# Shaping a minibinder against a Vibrio acyl-CoA synthetase

Target sequence, from a Vibrio acyl-CoA synthetase (possibly a single domain): MNALSLIVTGLALSSTLSYASSFKEATTHQRAQFVTDSVSSEAKAEDLANKFVAEMYEKDSLALSQKLPTRHRRADKRTFEITSTSVHYKTELRHGGVPAVQGVIDVKYTYTYRAKK

Starting binder, 90 residues: DVFYAYRYKNVFLRISKKLFREILSVLPLKAKASASDDFKFGIYEIKGKLIAQLKDSDGNTIFKRISEDEAKKLLKLARKYAKENGLPPV

Co-folded model of the target and the binder:
Amino acid sequence: MNALSLIVTGLALSSTLSYASSFKEATTHQRAQFVTDSVSSEAKAEDLANKFVAEMYEKDSLALSQKLPTRHRRADKRTFEITSTSVHYKTELRHGGVPAVQGVIDVKYTYTYRAKK
Amino acid sequence: DVFYAYRYKNVFLRISKKLFREILSVLPLKAKASASDDFKFGIYEIKGKLIAQLKDSDGNTIFKRISEDEAKKLLKLARKYAKENGLPPV
Repeated sequence: MNALSLIVTGLALSSTLSYASSFKEATTHQRAQFVTDSVSSEAKAEDLANKFVAEMYEKDSLALSQKLPTRHRRADKRTFEITSTSVHYKTELRHGGVPAVQGVIDVKYTYTYRAKK
Repeated sequence: DVFYAYRYKNVFLRISKKLFREILSVLPLKAKASASDDFKFGIYEIKGKLIAQLKDSDGNTIFKRISEDEAKKLLKLARKYAKENGLPPV
């Protein structure tokens, strides 16, 4: 057999250059606070807060990204996740000693974003 | 009793301070001890997500999304507690 090397310098340089990403993925930990409407009792404020928390946990990542602050330009809206919520109550007395109670809802959440290297 | 519930319709299990601290060791939460003995604990499912709820005597509440493994550990603790205190099985 003749030793003819097949010279496929088929390296016709494919002009499709591979581009390295100039971004890296990072995870951020965020907090947001929400306050319920003022109501006449802690029990009513608790009902409002519990409904709010349930609604937040019903949301998918995109819906969460619409409700929770996004603090990075290249945030991935598919990666929003609530890690915890906490609820406490504020009571103030108004005219005539009428109580005004609000639920204060602290939401801790995460998302990923693409940061420049 | 500890129940899986949608939208918080079920009765929470009233728990001791000791069980409250055991639950905190499973969940990486920062929580302050309360002087009261009126602690409450529940596990709920909302849209396929498992949510633990811890309520102290002052009404302060923590909700945390938990893994299936964390839920299993917490249910084991709740069943042990119920058995030890003559409560209905979980």

The site consists of a target helix, running through Glu46, Val53, Ala54, Tyr57 and Glu58, and a neighbouring target strand that includes Thr85 and Val87. The binder's fourth strand pairs with that strand, while side chains from its sheet reach over the helix.

All complexes here are computer models, so every structure and binding outcome is predicted rather than measured. Mutations are always in the binder. Each mutant is made from, and compared with, the current lead, which at first is the starting binder.

## The helix end and the paired strands

Problem: What does Lys49Phe do on the binder's third strand?

Solution: The modelled interaction gets much weaker, and no reliable pose emerges. Lys49 hydrogen-bonds to the backbone of target Tyr57 and Lys59, where the helix ends. A phenyl ring cannot donate such bonds, which probably explains the loss.

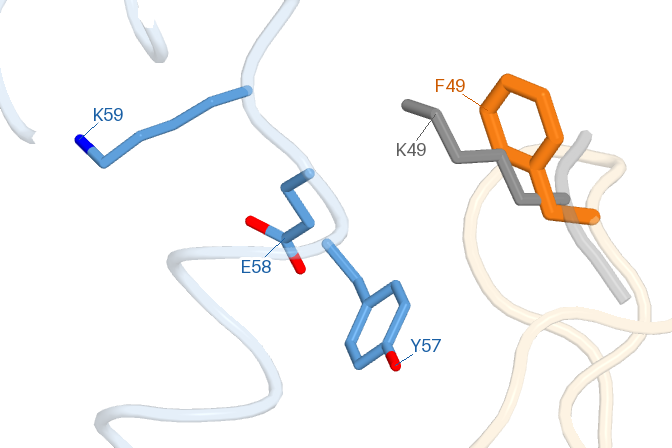
Lys49Phe beside target Tyr57, Glu58 and Lys59, with the old side chain gray, the new one orange and target residues blue. Throughout, dashed lines are the polar contacts of just the one model drawn; the description keeps to bonds found in a majority of the models.

Problem: How does the pair Lys47Arg and Phe63Glu fare?

Solution: It is predicted to be deleterious, with the binder's placement uncertain. In the lead, loop residue Lys47 rests against target Glu58, and Phe63, on the fourth strand, packs against target Val53, Tyr57 and Val87. Burying a carboxylate among these groups is likely costly, though the two mutations are not separated.

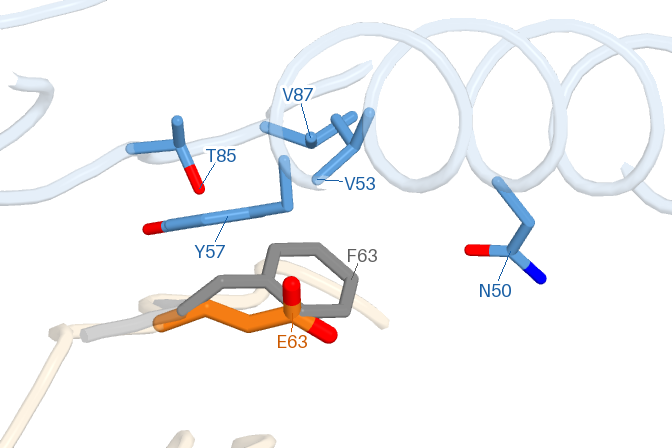
Phe63Glu among target Asn50, Val53, Tyr57, Thr85 and Val87.

Problem: What follows from Thr61Ser, within the strand pairing?

Solution: The modelled interaction gets stronger, and this mutant becomes the current lead. Ser61 keeps the backbone hydrogen bond to target Val87, and binder Asn60 now packs against target His88. Losing a methyl group may let the strands settle together more comfortably.

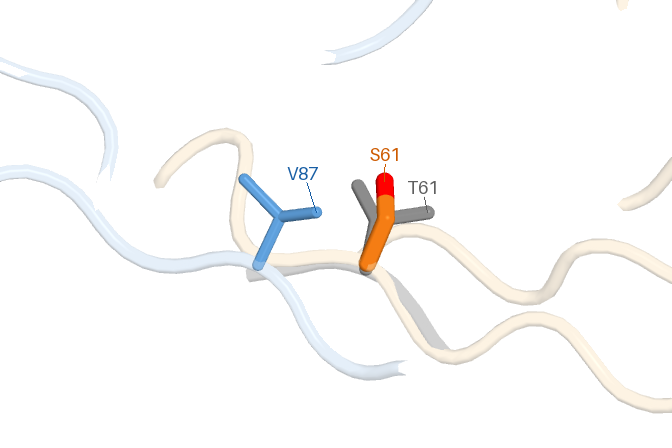
Thr61Ser opposite target Val87.

## Between the target's helix and strand

Problem: What if Lys47Arg is combined with Phe63Tyr?

Solution: Predicted binding weakens. Arg47 stays against target Glu58 and adds a hydrogen bond to its backbone. Tyr63 keeps the ring's packing and bonds to target Asn50, but the hydrogen bond from its backbone to target Tyr57 disappears. New polar contacts need not repay what they disturb, and either mutation could be responsible.

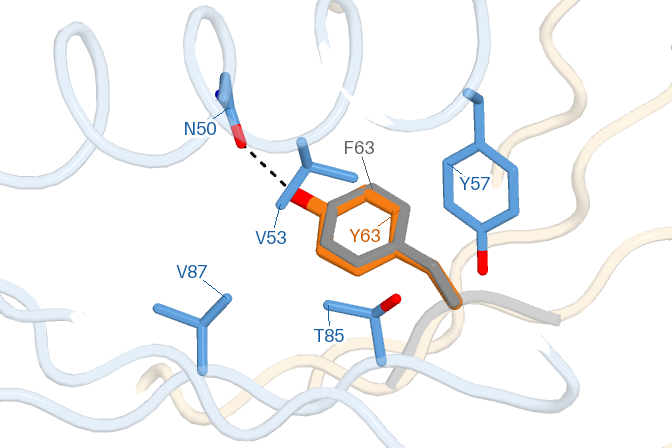
Phe63Tyr with target Asn50, Val53, Tyr57, Thr85 and Val87.

Problem: What comes of Ile51Val with Phe63Met?

Solution: The pair is predicted to be strongly deleterious. Binder Val51 still touches target Tyr57, but Met63 loses the packing on target Thr85 and Val87 and the bond to Tyr57. Binder Ile46 also leaves target Ala54. New contacts from binder Lys64 and Arg65 to target Ser84 and Thr83 apparently cannot offset a less filled hydrophobic centre.

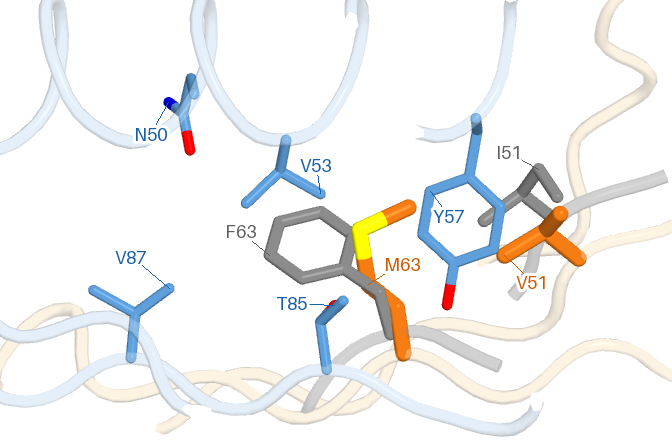
Phe63Met and Ile51Val near target Asn50, Val53, Tyr57, Thr85 and Val87.

Problem: And Phe63Met alongside Ile62Lys?

Solution: The modelled interaction gets weaker. Binder position 62 only grazes target Thr85 and Ser86 with either side chain. Met63 keeps its backbone pairing with Thr85 but packs solely on target Val53, suggesting that a flexible chain covers this patch less well than a flat ring.

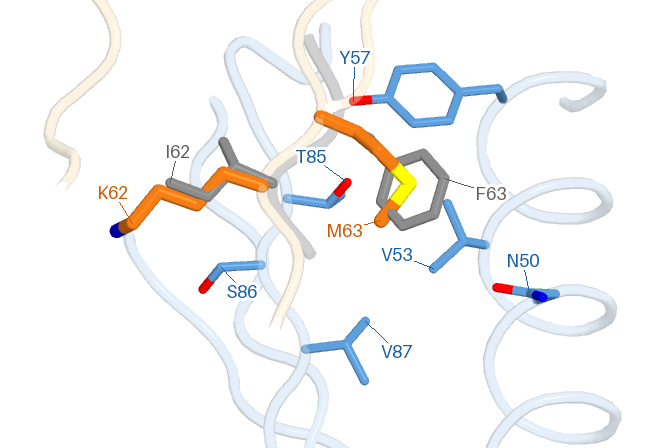
Phe63Met and Ile62Lys near target Asn50, Val53, Tyr57, Thr85, Ser86 and Val87.

## Charges and the rim of the site

Problem: What is the effect of Lys55Asp with Lys64Arg?

Solution: Predicted binding falls sharply. Lys55, on the binder's third strand, forms a salt bridge with target Glu46, whereas Asp55 finds no lasting partner. Position 64 brushes target Tyr57 and Thr83 before and after, so placing an acid near an acid is the likelier cause.

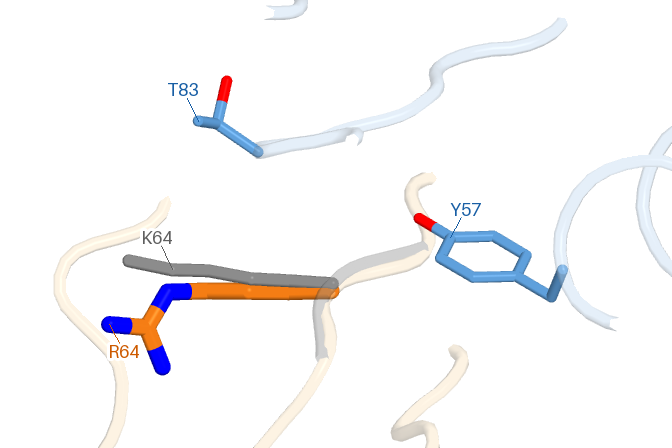
Lys64Arg near target Tyr57 and Thr83.

Problem: What about Asp69Lys, in the binder's third helix?

Solution: This reversal of charge is predicted to be neutral, and the lead is unchanged. Neither side chain makes steady contact with the target.

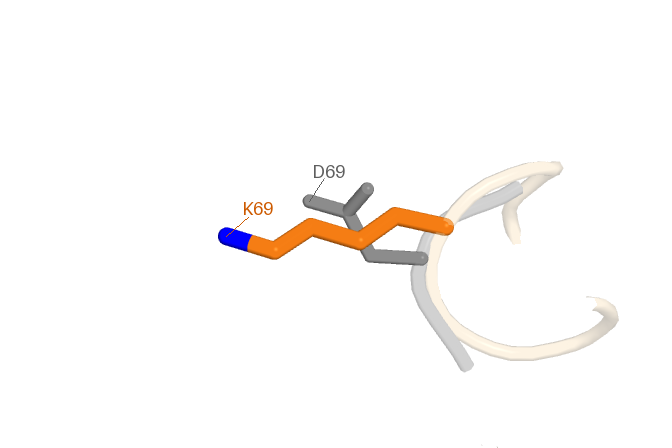
Asp69Lys, with no target residue close enough to draw.

Problem: How do Ala52Val and Gly59Ala act together?

Solution: They are predicted to be beneficial, and both join Ser61 in the current lead. Binder Gly59 hardly reaches target Tyr89, while alanine's methyl group packs against it. Position 52 has no steady target contact, though valine favors strands and may stabilize the binder's sheet. Either or both could contribute.

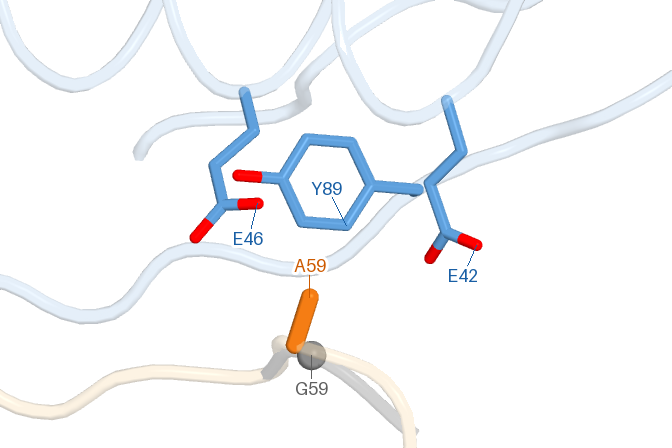
Gly59Ala near target Glu42, Glu46 and Tyr89.

## The face over the target helix

Problem: What happens when Lys49Phe comes with Gln53Asn?

Solution: The modelled interaction gets far weaker and the pose is unreliable. Binder Gln53 only skims target Asn50 in the lead. Since Lys49Phe alone behaved similarly, losing the hydrogen bonds to the backbone of target Tyr57 and Lys59 is a sufficient likely explanation.

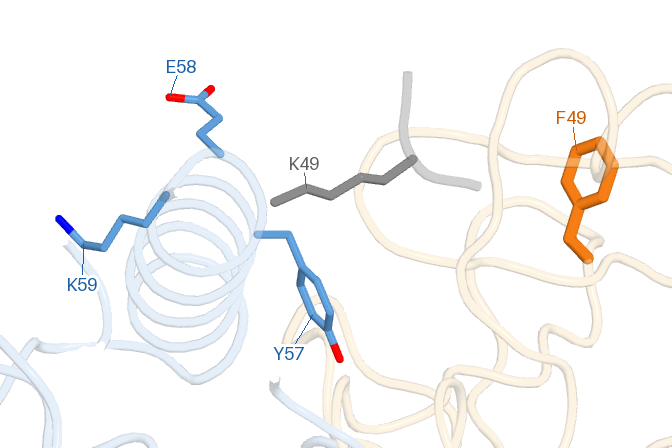
Lys49Phe, overlaid on the earlier design's pose, beside target Tyr57, Glu58 and Lys59.

Problem: What results from Arg7Pro, Ile46Ala, Ile51Arg and Ala59Tyr?

Solution: A large loss of binding is predicted, with no trustworthy placement. In the lead, binder Ile46 covers target Ala54, Tyr57 and Glu58, Ile51 lies on target Tyr57, and Ala59 meets target Tyr89; Arg7 has no steady contact. The mutant shrinks one hydrophobic contact, charges another and enlarges the third, so no single cause can be assigned.

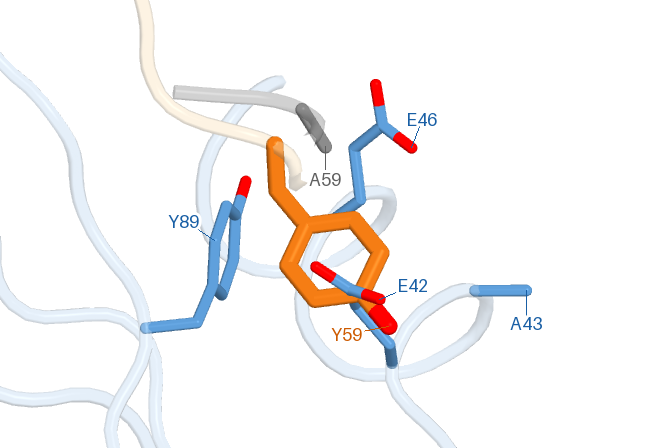
Ala59Tyr, overlaid on the earlier design's pose, near target Glu42, Ala43, Glu46 and Tyr89.

Problem: How does the set Ile46Arg, Ala59Thr, Asn60His and Lys64Glu perform?

Solution: It is predicted to be highly deleterious, and the model cannot settle on a pose. Arginine brings charge to the hydrophobic contact over target Ala54 and Tyr57, a plausible penalty. However, the binder residues facing target Tyr89 and His88 change too, as does the lightly engaged Lys64.

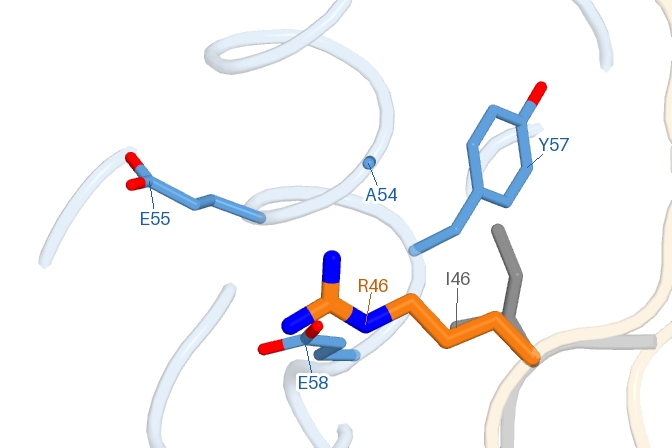
Ile46Arg, overlaid on the earlier design's pose, near target Ala54, Glu55, Tyr57 and Glu58.

Problem: What does Lys47Ile do on its own?

Solution: The modelled interaction gets much weaker, leaving the pose in doubt. Binder Lys47 lies along target Glu58, where a long, positively charged side chain is a natural partner. Branched, uncharged isoleucine may suit neither that acid nor the binder's loop.

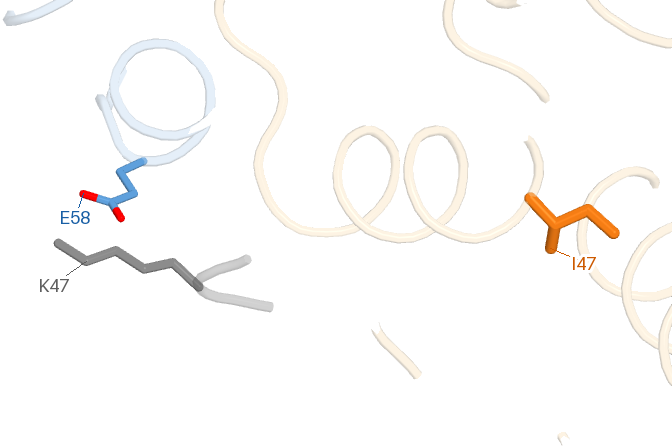
Lys47Ile, overlaid on the earlier design's pose, beside target Glu58.

Problem: What is the result of Ile46Trp with Asn60Gln?

Solution: Together they weaken the modelled interaction. Trp46 keeps target Ala54 and Tyr57 and reaches Val53, but gives up Glu58. Gln60 merely brushes target Val87 and His88, where Asn60 packed on His88. Both larger side chains seem to shift away from existing contacts.

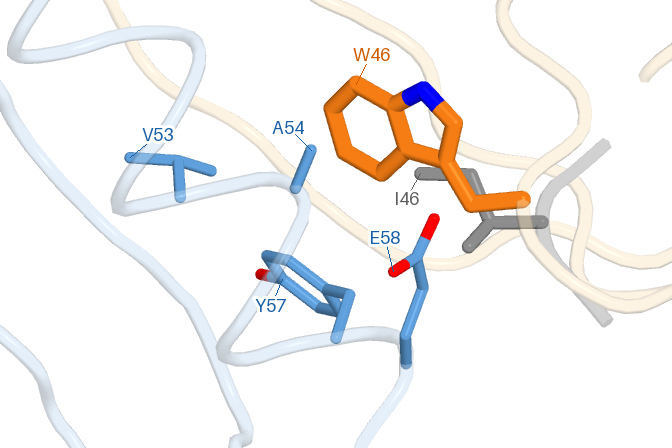
Ile46Trp against target Val53, Ala54, Tyr57 and Glu58.

## Across the binder's sheet

Problem: What comes of Ile46Val, Ala59Gly, Ser61Leu and Arg65Lys?

Solution: The combination is predicted to be deleterious. Val46 retains only target Glu58, and Gly59 scarcely meets target Tyr89. Leu61 packs on target Val87, while binder Phe63 loses both that contact and its bond to target Tyr57, perhaps through crowding. Lys65 gains a salt bridge to target Glu81 and binder Gln53 a hydrogen bond to target Asn50, apparently too little compensation.

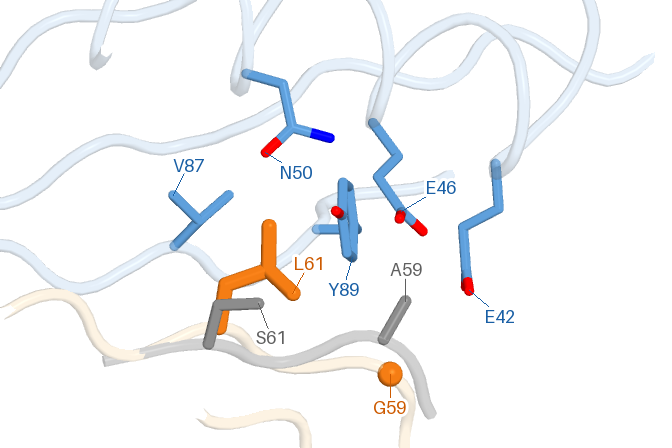
Ser61Leu and Ala59Gly near target Glu42, Glu46, Asn50, Val87 and Tyr89.

Problem: How does a mutant with Pro28Lys, Ile46Leu, Lys55Arg and Arg65Lys compare?

Solution: The modelled interaction gets stronger, and all four mutations enter the current lead. Leu46 holds target Ala54 and Glu58 but releases Tyr57, and Arg55 preserves the salt bridge to target Glu46. Position 28 stays out of contact and position 65 remains marginal. The binder's first helix gains packing, with Val2 on target Ala54 and Phe3 on target Asn50 and Val53. This broader coverage may explain the gain, but no one mutation can be credited.

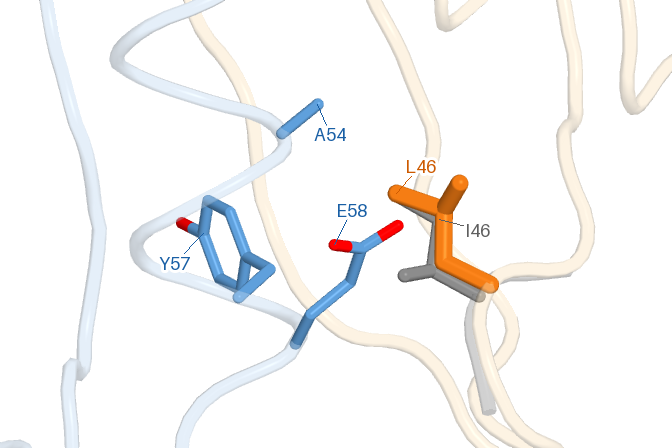
Ile46Leu beside target Ala54, Tyr57 and Glu58.

Problem: What does Phe63Leu do by itself?

Solution: It is predicted to be severely deleterious, and no dependable pose is found. Binder Phe63 spans target Val53, Tyr57, Thr85 and Val87. Leucine is also hydrophobic, so the ring's size and flat shape probably matter.

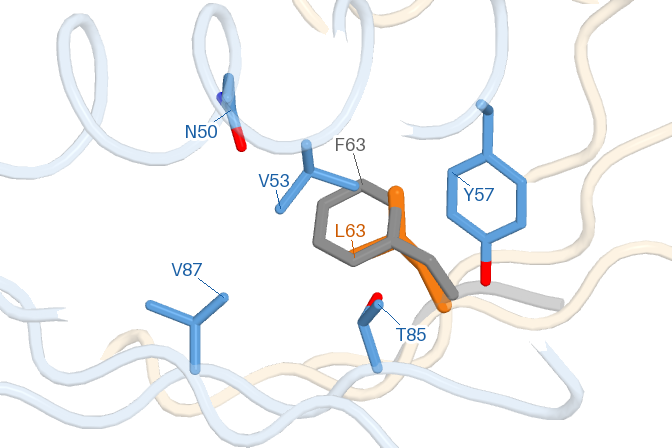
Phe63Leu among target Asn50, Val53, Tyr57, Thr85 and Val87.

## The whole complex

The best design carries Pro28Lys, Ile46Leu, Ala52Val, Lys55Arg, Gly59Ala, Thr61Ser and Arg65Lys. Its predicted binding is far stronger than that of the starting binder, and its interface is modelled with confidence.

Its sequence: DVFYAYRYKNVFLRISKKLFREILSVLKLKAKASASDDFKFGIYELKGKLIVQLRDSDANSIFKKISEDEAKKLLKLARKYAKENGLPPV

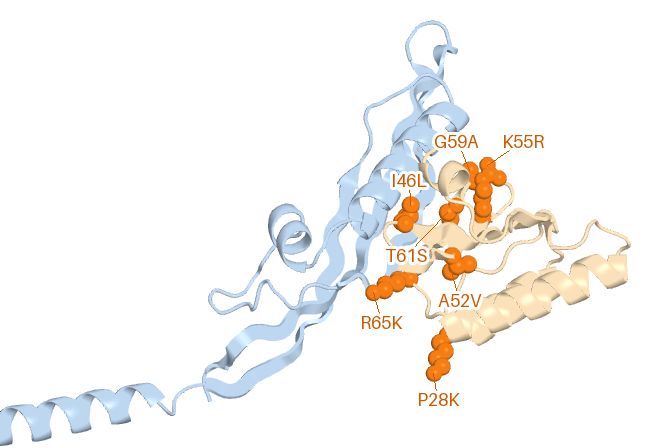
The final complex, with the target pale blue, the binder pale orange and side chains that differ from the start as orange spheres.

## What this target wants

The predictions favor a binder strand paired with target Thr85 and Val87, with phenylalanine at binder position 63 bridging the target's strand and helix. Small residues suit the nearby positions: serine at 61, and alanine at 59 against target Tyr89 and Glu42, with Asn60 on target His88.

Over the helix, they favor leucine or isoleucine at binder position 46, isoleucine at 51 against target Tyr57, and hydrophobic cover from Val2 and Phe3. Around this centre, the preferred binder residues are basic: Lys49 for the backbone at the helix end, Lys47 beside target Glu58, and arginine or lysine at 55 for target Glu46.

The models argue against replacing Phe63, even conservatively, and against hydrophobic substitutes for Lys47 or Lys49. With less certainty, because these mutations came in groups, they also disfavor an acid at binder position 55, charge at 46 or 51, a much smaller or larger residue at 46, and bulk at 59 or 61.